Scientist: The target is the putative Se/S carrier protein-like domain-containing protein from Olsenella: MAAQMRLVATFVSHFAAMRFRGLCQKAGWEVELMPVPRSLSSSCGTCASYVPGTAEELLPAGAKEDELELVARESKDGFEVVWRHEG

The starting nanobody, numbered sequentially along its chain, is: QVQLVESGGGVVQTGDSLMLSCTVSGHTSNINALGWFRQTPRKQREFVAAIVTVRDAEIYGNSVKGRFTVSRDNAKNMVYLRMNSLKPEDTAVYFCAVARLIRGRARDEEPYDYWGQGTQVTVSS

A model of the two together, with the target as the first chain:
């Protein structure tokens, strides 16, 4: 539990979400596409819930910054945004 | 833009301790990792240590694990590298680096967008 952390990424499009899932699957990371939680906003209604493989990772190799809108970690009170695209 | 300035380098003896500091300024939102790398004239830049801020995780290179400690002070926008039990092979220019978004591993150079100019550490035998 302490070494693994569930994250949510949101995307500019459904295609971006599907590509991200593929990158996670290639890396061997647990990943599932799901509806965007009410507490987060997104350009498309699909996000990825995923678990990076190690403590030193956040996004899989090959992820493109311009395809992402935000990354949040799951907490007891919902989601804490830990990165947001600035453009 | 993020600006990084290292300080605290110098000449010390084998077995000594030294603390390096890195001041992080400018646009400091969205920082996923704060890292230290080092460079000798004859080798590629080597990963030393990093803090993965989102996960509050400290990551160390194999050659420094157990001897070096990385830490941060968010209020002062400072990153520190405490180096204990220094050896001549630790002699290098030490660089502070920032990754705004980690794609891949925090021990690799590729994620790091911004780099300081470096500070020299010299360990005499």
């Amino acid at each position: 539990m302490a070494a693994q952390m569930r994250l949510v990424a949101t995307f500019v499009s459904h295609f971006a979400a599907m590509r991200f899932r593929g990158l996670c699957q290639k890396a061997g990371w647990e990943v599932e596409l799901m509806p965007v939680p009410r507490s987060l906003s997104s350009s498309c209604g699909t996000c990825a819930s995923y678990v990076p493989g190690t403590a030193e990772e956040l996004l899989p190799a090959g992820a493109k910054e311009d395809e992402l809108e935000l990354v949040a970690r799951e907490s007891k009170d919902g989601f804490e945004v830990v990165w947001r695209h600035e453009g | 833009q993020v600006q990084l300035v290292e300080s605290g380098g110098g000449v010390v003896q084998t077995g000594d301790s030294l603390m390096l500091s890195c001041t992080v300024s400018g646009h400091t939102s969205n920082i996923n990792a704060l890292g230290w790398f080092r460079q000798t004239p004859r080798k590629q830049r080597e990963f030393v240590a990093a803090i993965v801020t989102v996960r509050d995780a400290e990551i160390y290179g194999n050659s420094v694990k157990g001897r070096f400690t990385v830490s941060r002070d968010n209020a002062k926008n400072m990153v520190y590298l405490r180096m204990n039990s220094l050896k001549p092979e630790d002699t290098a220019v030490y660089f502070c680096a920032v990754a705004r978004l980690i794609r891949g591993r925090a021990r690799d150079e590729e994620p790091y967008d911004y780099w300081g100019q470096g500070t020299q550490v010299t360990v005499s035998s």

The structures and outcomes we discuss come from a structural model, so they are plausible predictions that no measurement has verified.

In the first trial, the mutation is p.Arg103Leu, in CDR3, where the arginine lies against the target's Leu59 and Ala63. Predict the consequence for target engagement.

Colleague: Probably much stronger engagement, so this becomes the reference, the best design so far. Leucine keeps the same partners and presumably suits their nonpolar surface better than a charged side chain. The gain comes even though binder Arg55 and Ile102 lose hydrogen bonds to the target's backbone.

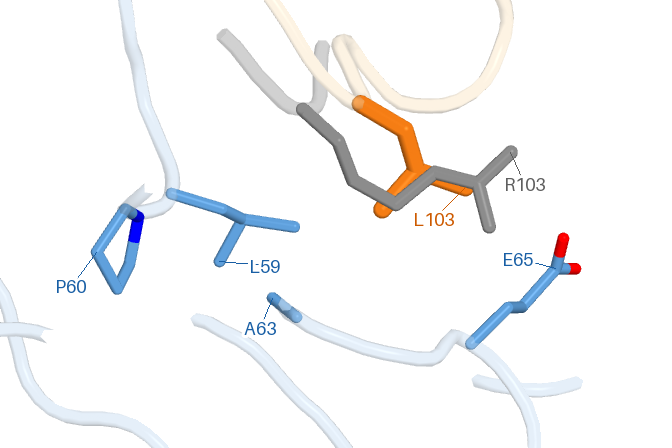
p.Arg103Leu beside target Leu59, Ala63 and Glu65, with the old side chain gray, the new one orange and target residues blue. These views use one predicted model apiece and draw its polar contacts as dashes; the text counts only contacts that most of the models share.

Scientist: Binder Arg105, also in CDR3, rests on the target's Glu56 and Glu57. What does p.Arg105His do to predicted affinity?

Colleague: It reduces it. Histidine touches the same glutamates and adds a hydrogen bond to Glu57, but it is mostly neutral, and these acidic residues may prefer a full positive charge.

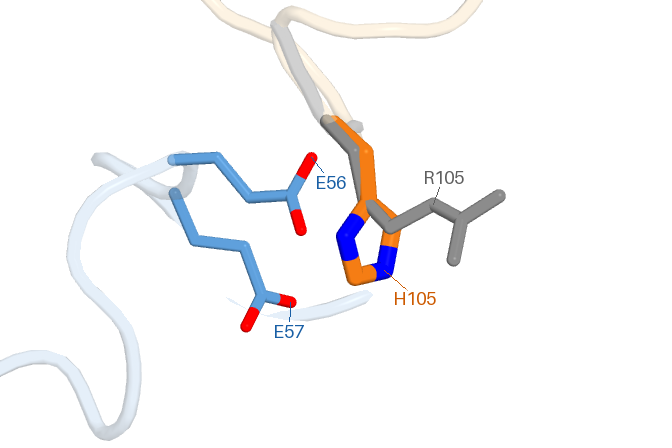
p.Arg105His with target Glu56 and Glu57.

Scientist: Binder Leu103 covers target Leu59 and Ala63. Describe how the p.Leu103Phe variant compares with the reference.

Colleague: It is predicted to bind more weakly. The ring trades target Leu59 for Glu65, and binder Leu101 loses its own contact with Glu65. Being hydrophobic seems insufficient here, and leucine's shape probably fits better.

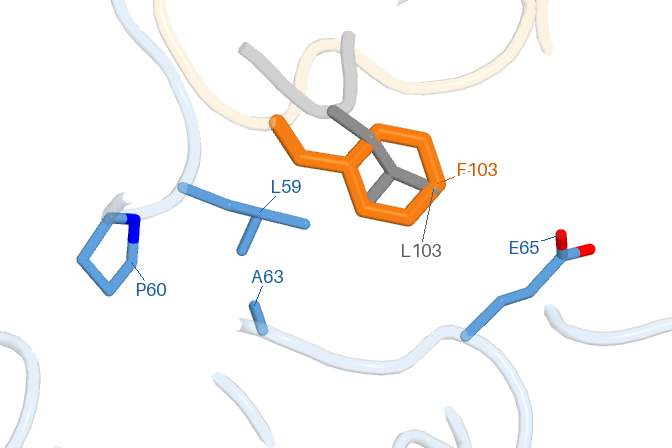
p.Leu103Phe with target Leu59, Ala63 and Glu65.

Scientist: In CDR1, Asn30 touches target Trp83 and hydrogen-bonds to Glu86 and the Arg84 backbone. In CDR2, Ile59 meets target Ala55 and Glu56. Does p.Asn30Gln + p.Ile59Phe hurt binding?

Colleague: Yes, badly, in the model. Both new residues keep the old partners, but binder Val54 leaves target Leu58, and binder Arg107 loses its backbone hydrogen bond to Glu56. The extra bulk may displace neighbors, though neither mutation can be singled out.

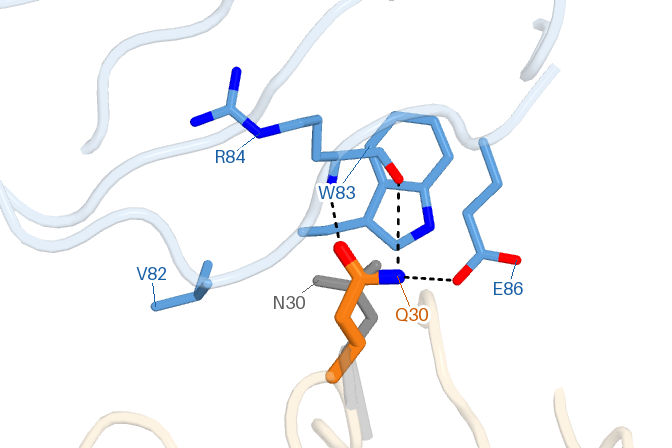
p.Asn30Gln with target Trp83, Arg84 and Glu86.

Scientist: Leu101 in CDR3 nestles against target Leu59, Glu65 and Trp83. Is p.Leu101Ser better, worse or the same as the reference?

Colleague: Much worse, by prediction. Serine hydrogen-bonds to Glu65 but gives up the nonpolar contacts. Binder Ile102 picks up Leu59 and Trp83, which apparently does not make up for the missing leucine.

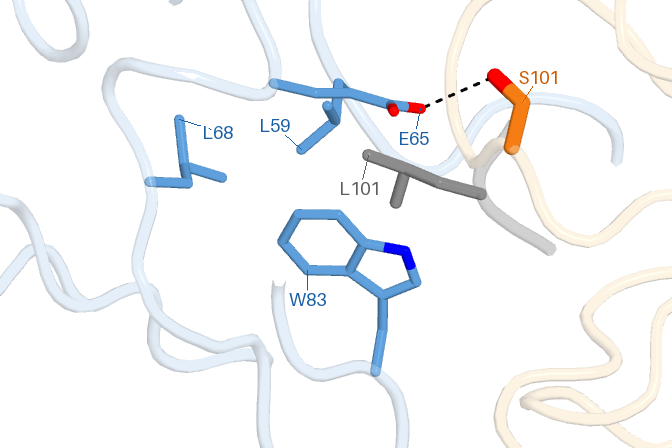
p.Leu101Ser with target Leu59, Glu65 and Trp83.

Scientist: Binder Gly104 only grazes target Glu56 and Glu57. Binder Arg107 lies along Glu56, with a salt bridge and a hydrogen bond from its own backbone. Predict the consequence of p.Gly104Lys + p.Arg107Pro.

Colleague: Probably far weaker engagement. The model cannot place this variant with confidence, so any explanation is tentative. Proline has neither the charge nor the backbone NH to offer Glu56, and replacing glycine may also strain the loop.

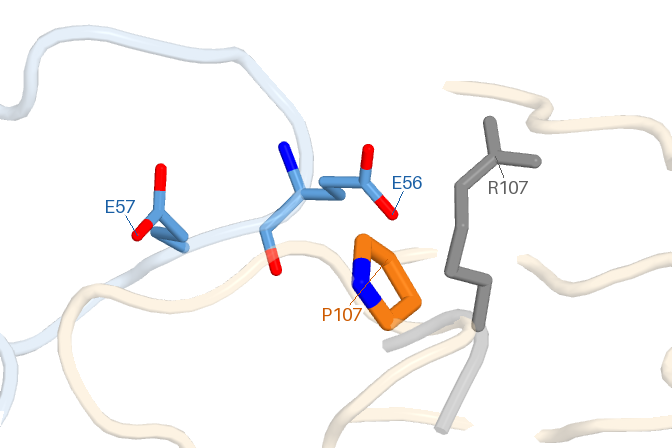
p.Arg107Pro with target Glu56 and Glu57, the variant overlaid on the reference's pose.

Scientist: Val54 in CDR2 sits among target Met5, Leu58, Arg73 and Val82, its backbone hydrogen-bonded to Arg73. What does p.Val54Leu do to affinity?

Colleague: It sharply reduces the predicted affinity. Leucine keeps the hydrogen bond and reaches Leu7, but loses Leu58. I infer that the site suits a short, branched side chain.

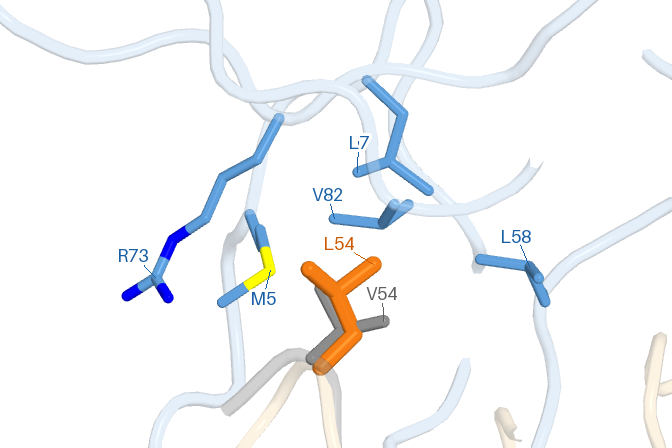
p.Val54Leu with target Met5, Leu7, Leu58, Arg73 and Val82.

Scientist: Back to binder Leu101, against target Leu59, Glu65 and Trp83. How does the p.Leu101Lys variant compare with the reference?

Colleague: It is expected to bind far more weakly. Lysine might pair with Glu65, but it hardly reaches it and abandons Leu59 and Trp83. Together with the serine result, this suggests the position needs hydrophobic bulk.

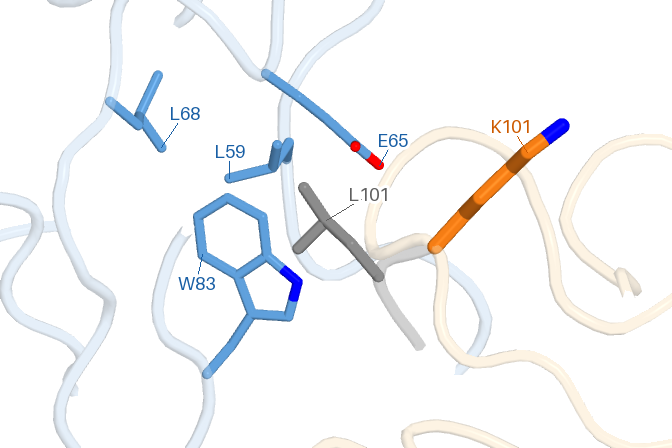
p.Leu101Lys with target Leu59, Glu65 and Trp83.

Scientist: Asn32 in CDR1 touches target Leu58 and hydrogen-bonds to the Val82 backbone, while binder Ile59 contacts target Ala55 and Glu56. Does p.Asn32Leu + p.Ile59Trp hurt binding?

Colleague: Yes, the predicted loss is large, and no reliable binding arrangement emerges. Leucine's side chain cannot make that hydrogen bond, and tryptophan may be too big, but their effects cannot be separated.

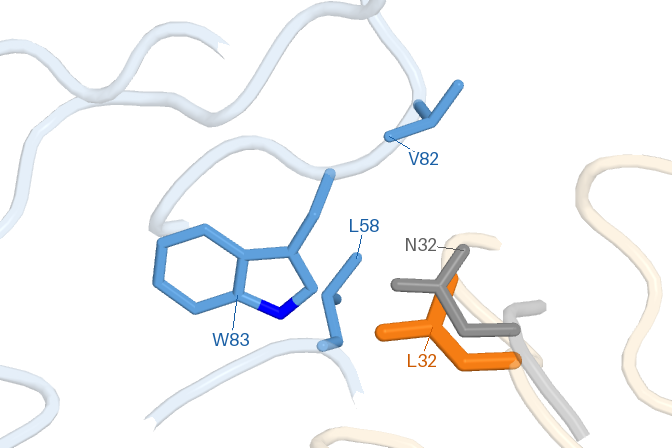
p.Asn32Leu with target Leu58, Val82 and Trp83.

Scientist: Binder Gly104 just brushes target Glu56 and Glu57. Is p.Gly104Arg on its own better, worse or the same?

Colleague: Far worse in the model, again with an uncertain placement. A residue can matter while touching little. Glycine may allow a backbone turn or a close approach that long side chains prevent, which would also fit the earlier variant with lysine here.

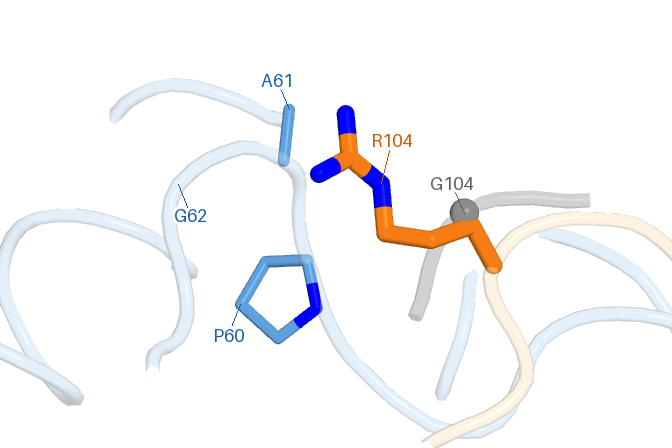
p.Gly104Arg with target Pro60, Ala61 and Gly62.

Scientist: His27 in CDR1 leans on target Glu86. Predict the consequence of p.His27Arg.

Colleague: Probably no real change in engagement, so the reference stays. Arginine forms a salt bridge with Glu86, while binder Asn30 loses its hydrogen bond to that residue. The two may cancel, and a charge pair near the target's chain end may be worth little.

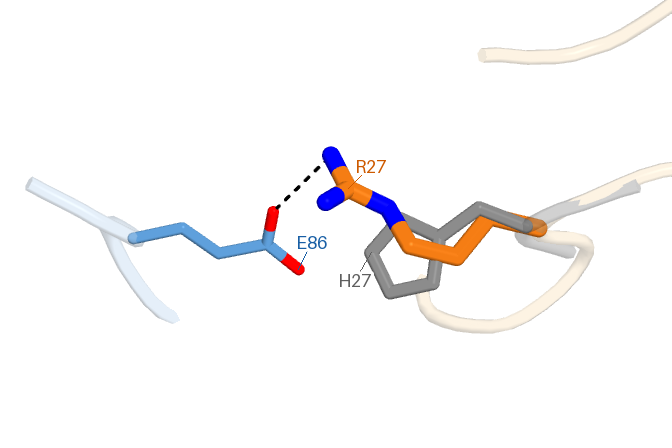
p.His27Arg with target Glu86.

Scientist: Binder Ala106 sits against target Glu56, their backbones hydrogen-bonded, and binder Arg107 holds the same glutamate by a salt bridge and a hydrogen bond. What does p.Ala106Leu + p.Arg107Ile do to affinity?

Colleague: It greatly lowers the computed affinity. Leucine scarcely meets Glu56, isoleucine has no lasting target contact, and binder Arg105 comes away from Glu56 and Glu57. Together, the hydrophobic replacements seem to undo the loop's polar grip on this acidic stretch.

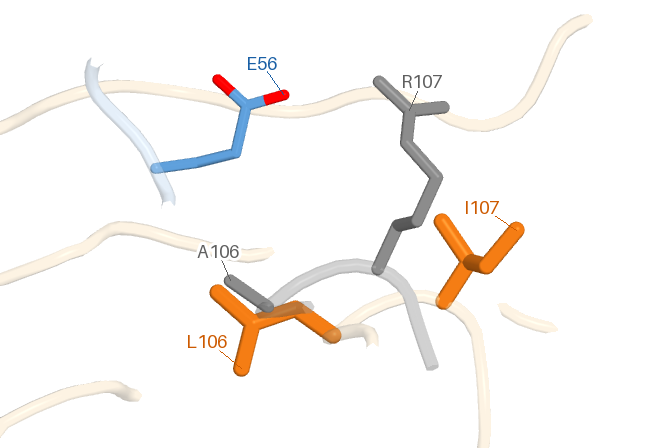
p.Ala106Leu + p.Arg107Ile with target Glu56.

Scientist: In the reference, Arg55 of CDR2 contacts only target Met5. Describe how the p.Arg55Ser variant binds by comparison.

Colleague: It is predicted to bind more tightly and becomes the reference. Serine also touches Met5, so the contacts do not explain the gain. Perhaps a long, charged side chain without an acidic partner is a burden here.

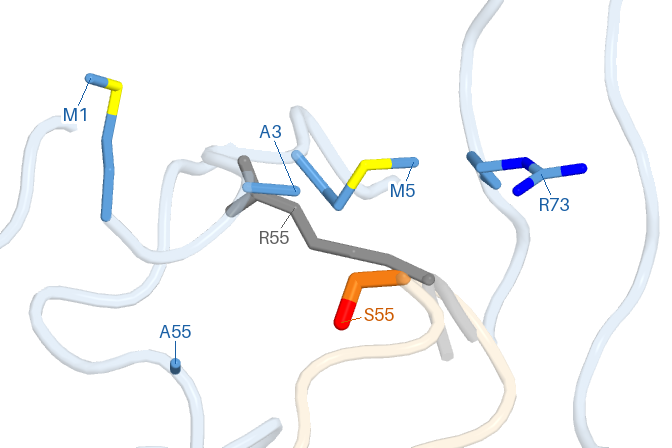
p.Arg55Ser with target Ala3, Met5, Ala55 and Arg73.

Scientist: Binder Val54 now contacts target Leu58, Arg73 and Val82, and binder Ala106 keeps its backbone pairing with Glu56. Does p.Val54Gln + p.Ala106Thr hurt binding?

Colleague: Yes, severely, by prediction. Glutamine adds hydrogen bonds to the backbone of target Glu56 and Glu57. Threonine bonds to Glu56, but the backbone pairing is gone, and binder Asn30 loses target Trp83 and Arg84. Either mutation could be responsible, and new hydrogen bonds need not mean a better fit.

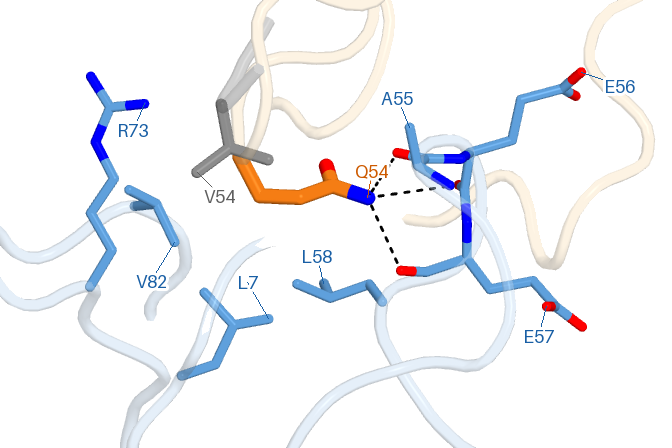
p.Val54Gln with target Glu56, Glu57, Leu58, Arg73 and Val82.

Scientist: Binder Ser55 touches target Met5, and Ile102 in CDR3 touches target Leu58. Is p.Ser55Phe + p.Ile102Leu better, worse or the same as the reference?

Colleague: Better, in the model, and both mutations carry forward. Phenylalanine spreads across target Met5, Leu7, Ala55 and Leu58, while Leu102 retains Leu58. Filling that nonpolar patch is a plausible reason, although this trial cannot divide the credit.

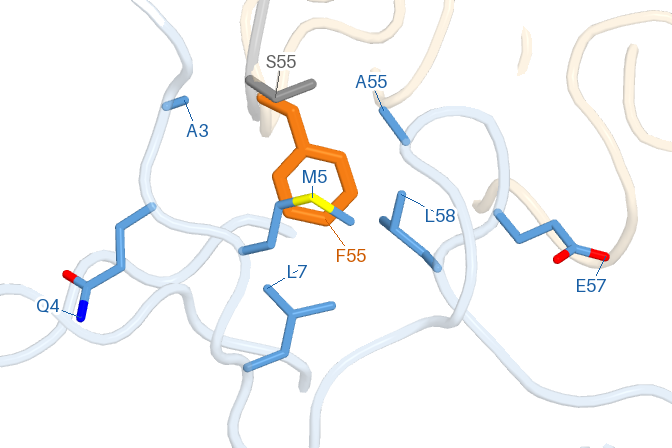
p.Ser55Phe with target Met5, Leu7, Ala55 and Leu58.

Scientist: With binder Phe55 on target Met5, Leu7, Ala55 and Leu58, predict the consequence of p.Phe55Ile.

Colleague: Probably weaker engagement. Isoleucine holds on to Met5 alone. It is hydrophobic too, but apparently lacks the ring's reach across the patch.

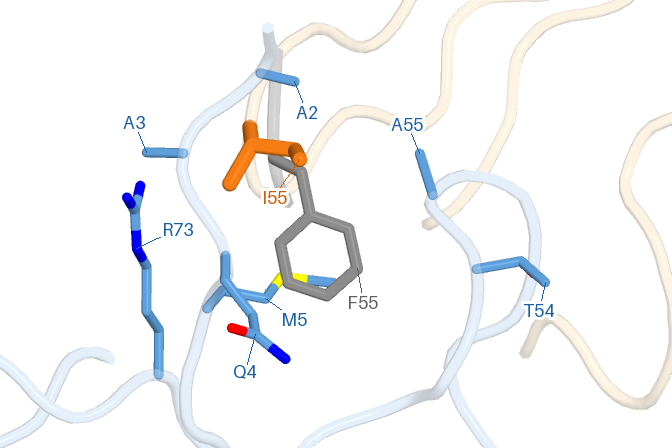
p.Phe55Ile with target Ala3, Met5, Ala55 and Arg73.

Scientist: Starting again from Phe55 on that patch, what does p.Phe55Tyr do to predicted affinity?

Colleague: It leaves it about the same, and phenylalanine stays. Tyrosine keeps target Met5, Ala55 and Leu58, exchanges Leu7 for Ala3, and hydrogen-bonds to the Glu57 backbone. The ring seems to be what counts, with no clear net benefit from the hydroxyl.

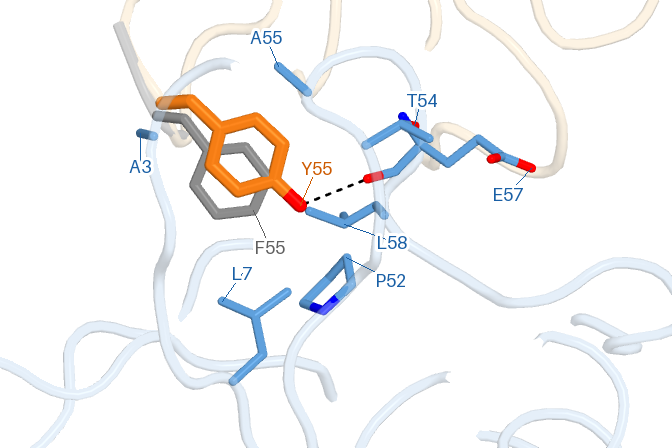
p.Phe55Tyr with target Ala3, Leu7, Ala55, Glu57 and Leu58.

Scientist: Val52 in CDR2 rests against target Glu56. Describe how the p.Val52Lys variant compares with the reference.

Colleague: It is predicted to bind far more weakly, and the model settles on no dependable arrangement. Despite the nearby negative charge, lysine may be too long for this spot or may disturb the loop.

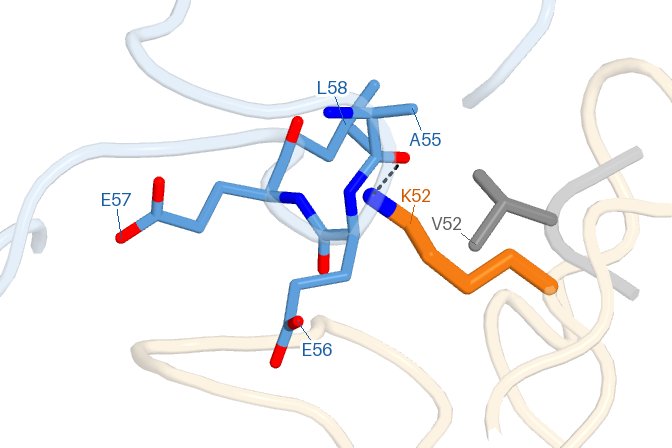
p.Val52Lys with target Ala55, Glu56, Glu57 and Leu58.

Scientist: Which design is best overall?

Colleague: The one carrying p.Arg55Phe + p.Ile102Leu + p.Arg103Leu relative to the start. It is predicted to bind far better than the starting nanobody, and its interface is modelled with confidence. Its sequence is: QVQLVESGGGVVQTGDSLMLSCTVSGHTSNINALGWFRQTPRKQREFVAAIVTVFDAEIYGNSVKGRFTVSRDNAKNMVYLRMNSLKPEDTAVYFCAVARLLLGRARDEEPYDYWGQGTQVTVSS

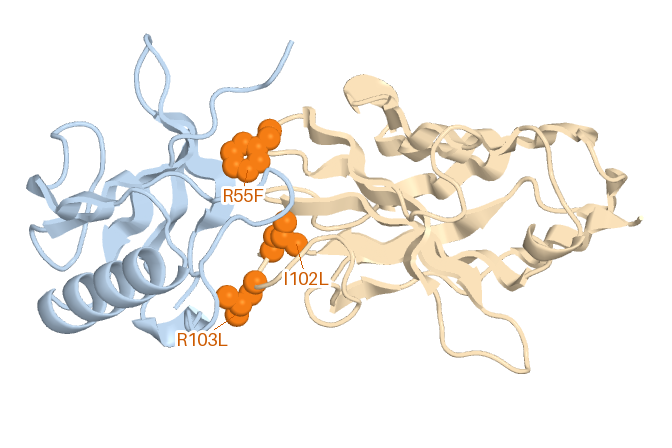
The whole final complex, with the target pale blue, the binder pale orange and the side chains that differ from the start as orange spheres.

Scientist: What does this target want from a binder?

Colleague: The predictions favor well-fitted nonpolar side chains around target Leu58 and Leu59. That means leucine at binder 101 against Leu59 and Trp83, leucine at 103 against Leu59 and Ala63, and compact valine at 54 against Leu58 and Val82. Binder 55 does best with an aromatic ring, phenylalanine or tyrosine, spanning Met5, Ala55 and Leu58. Leu102 also contacts Leu58, though its own contribution is unresolved.

At the target's acidic Glu56 and Glu57, they favor arginine at binder 105 and keeping Ala106 and Arg107 with their backbone hydrogen bonds. Binder Asn32, bonded to the Val82 backbone, is also worth keeping, although the evidence for 32, 106 and 107 comes from paired mutations.

They disfavor polar or charged residues at binder 101, arginine at 55 or 103, a ring at 103, longer side chains at 54, and long basic ones in place of Val52 or Gly104. An added hydrogen bond or salt bridge does not by itself improve predicted binding here, and it is a poor trade for a snug nonpolar contact.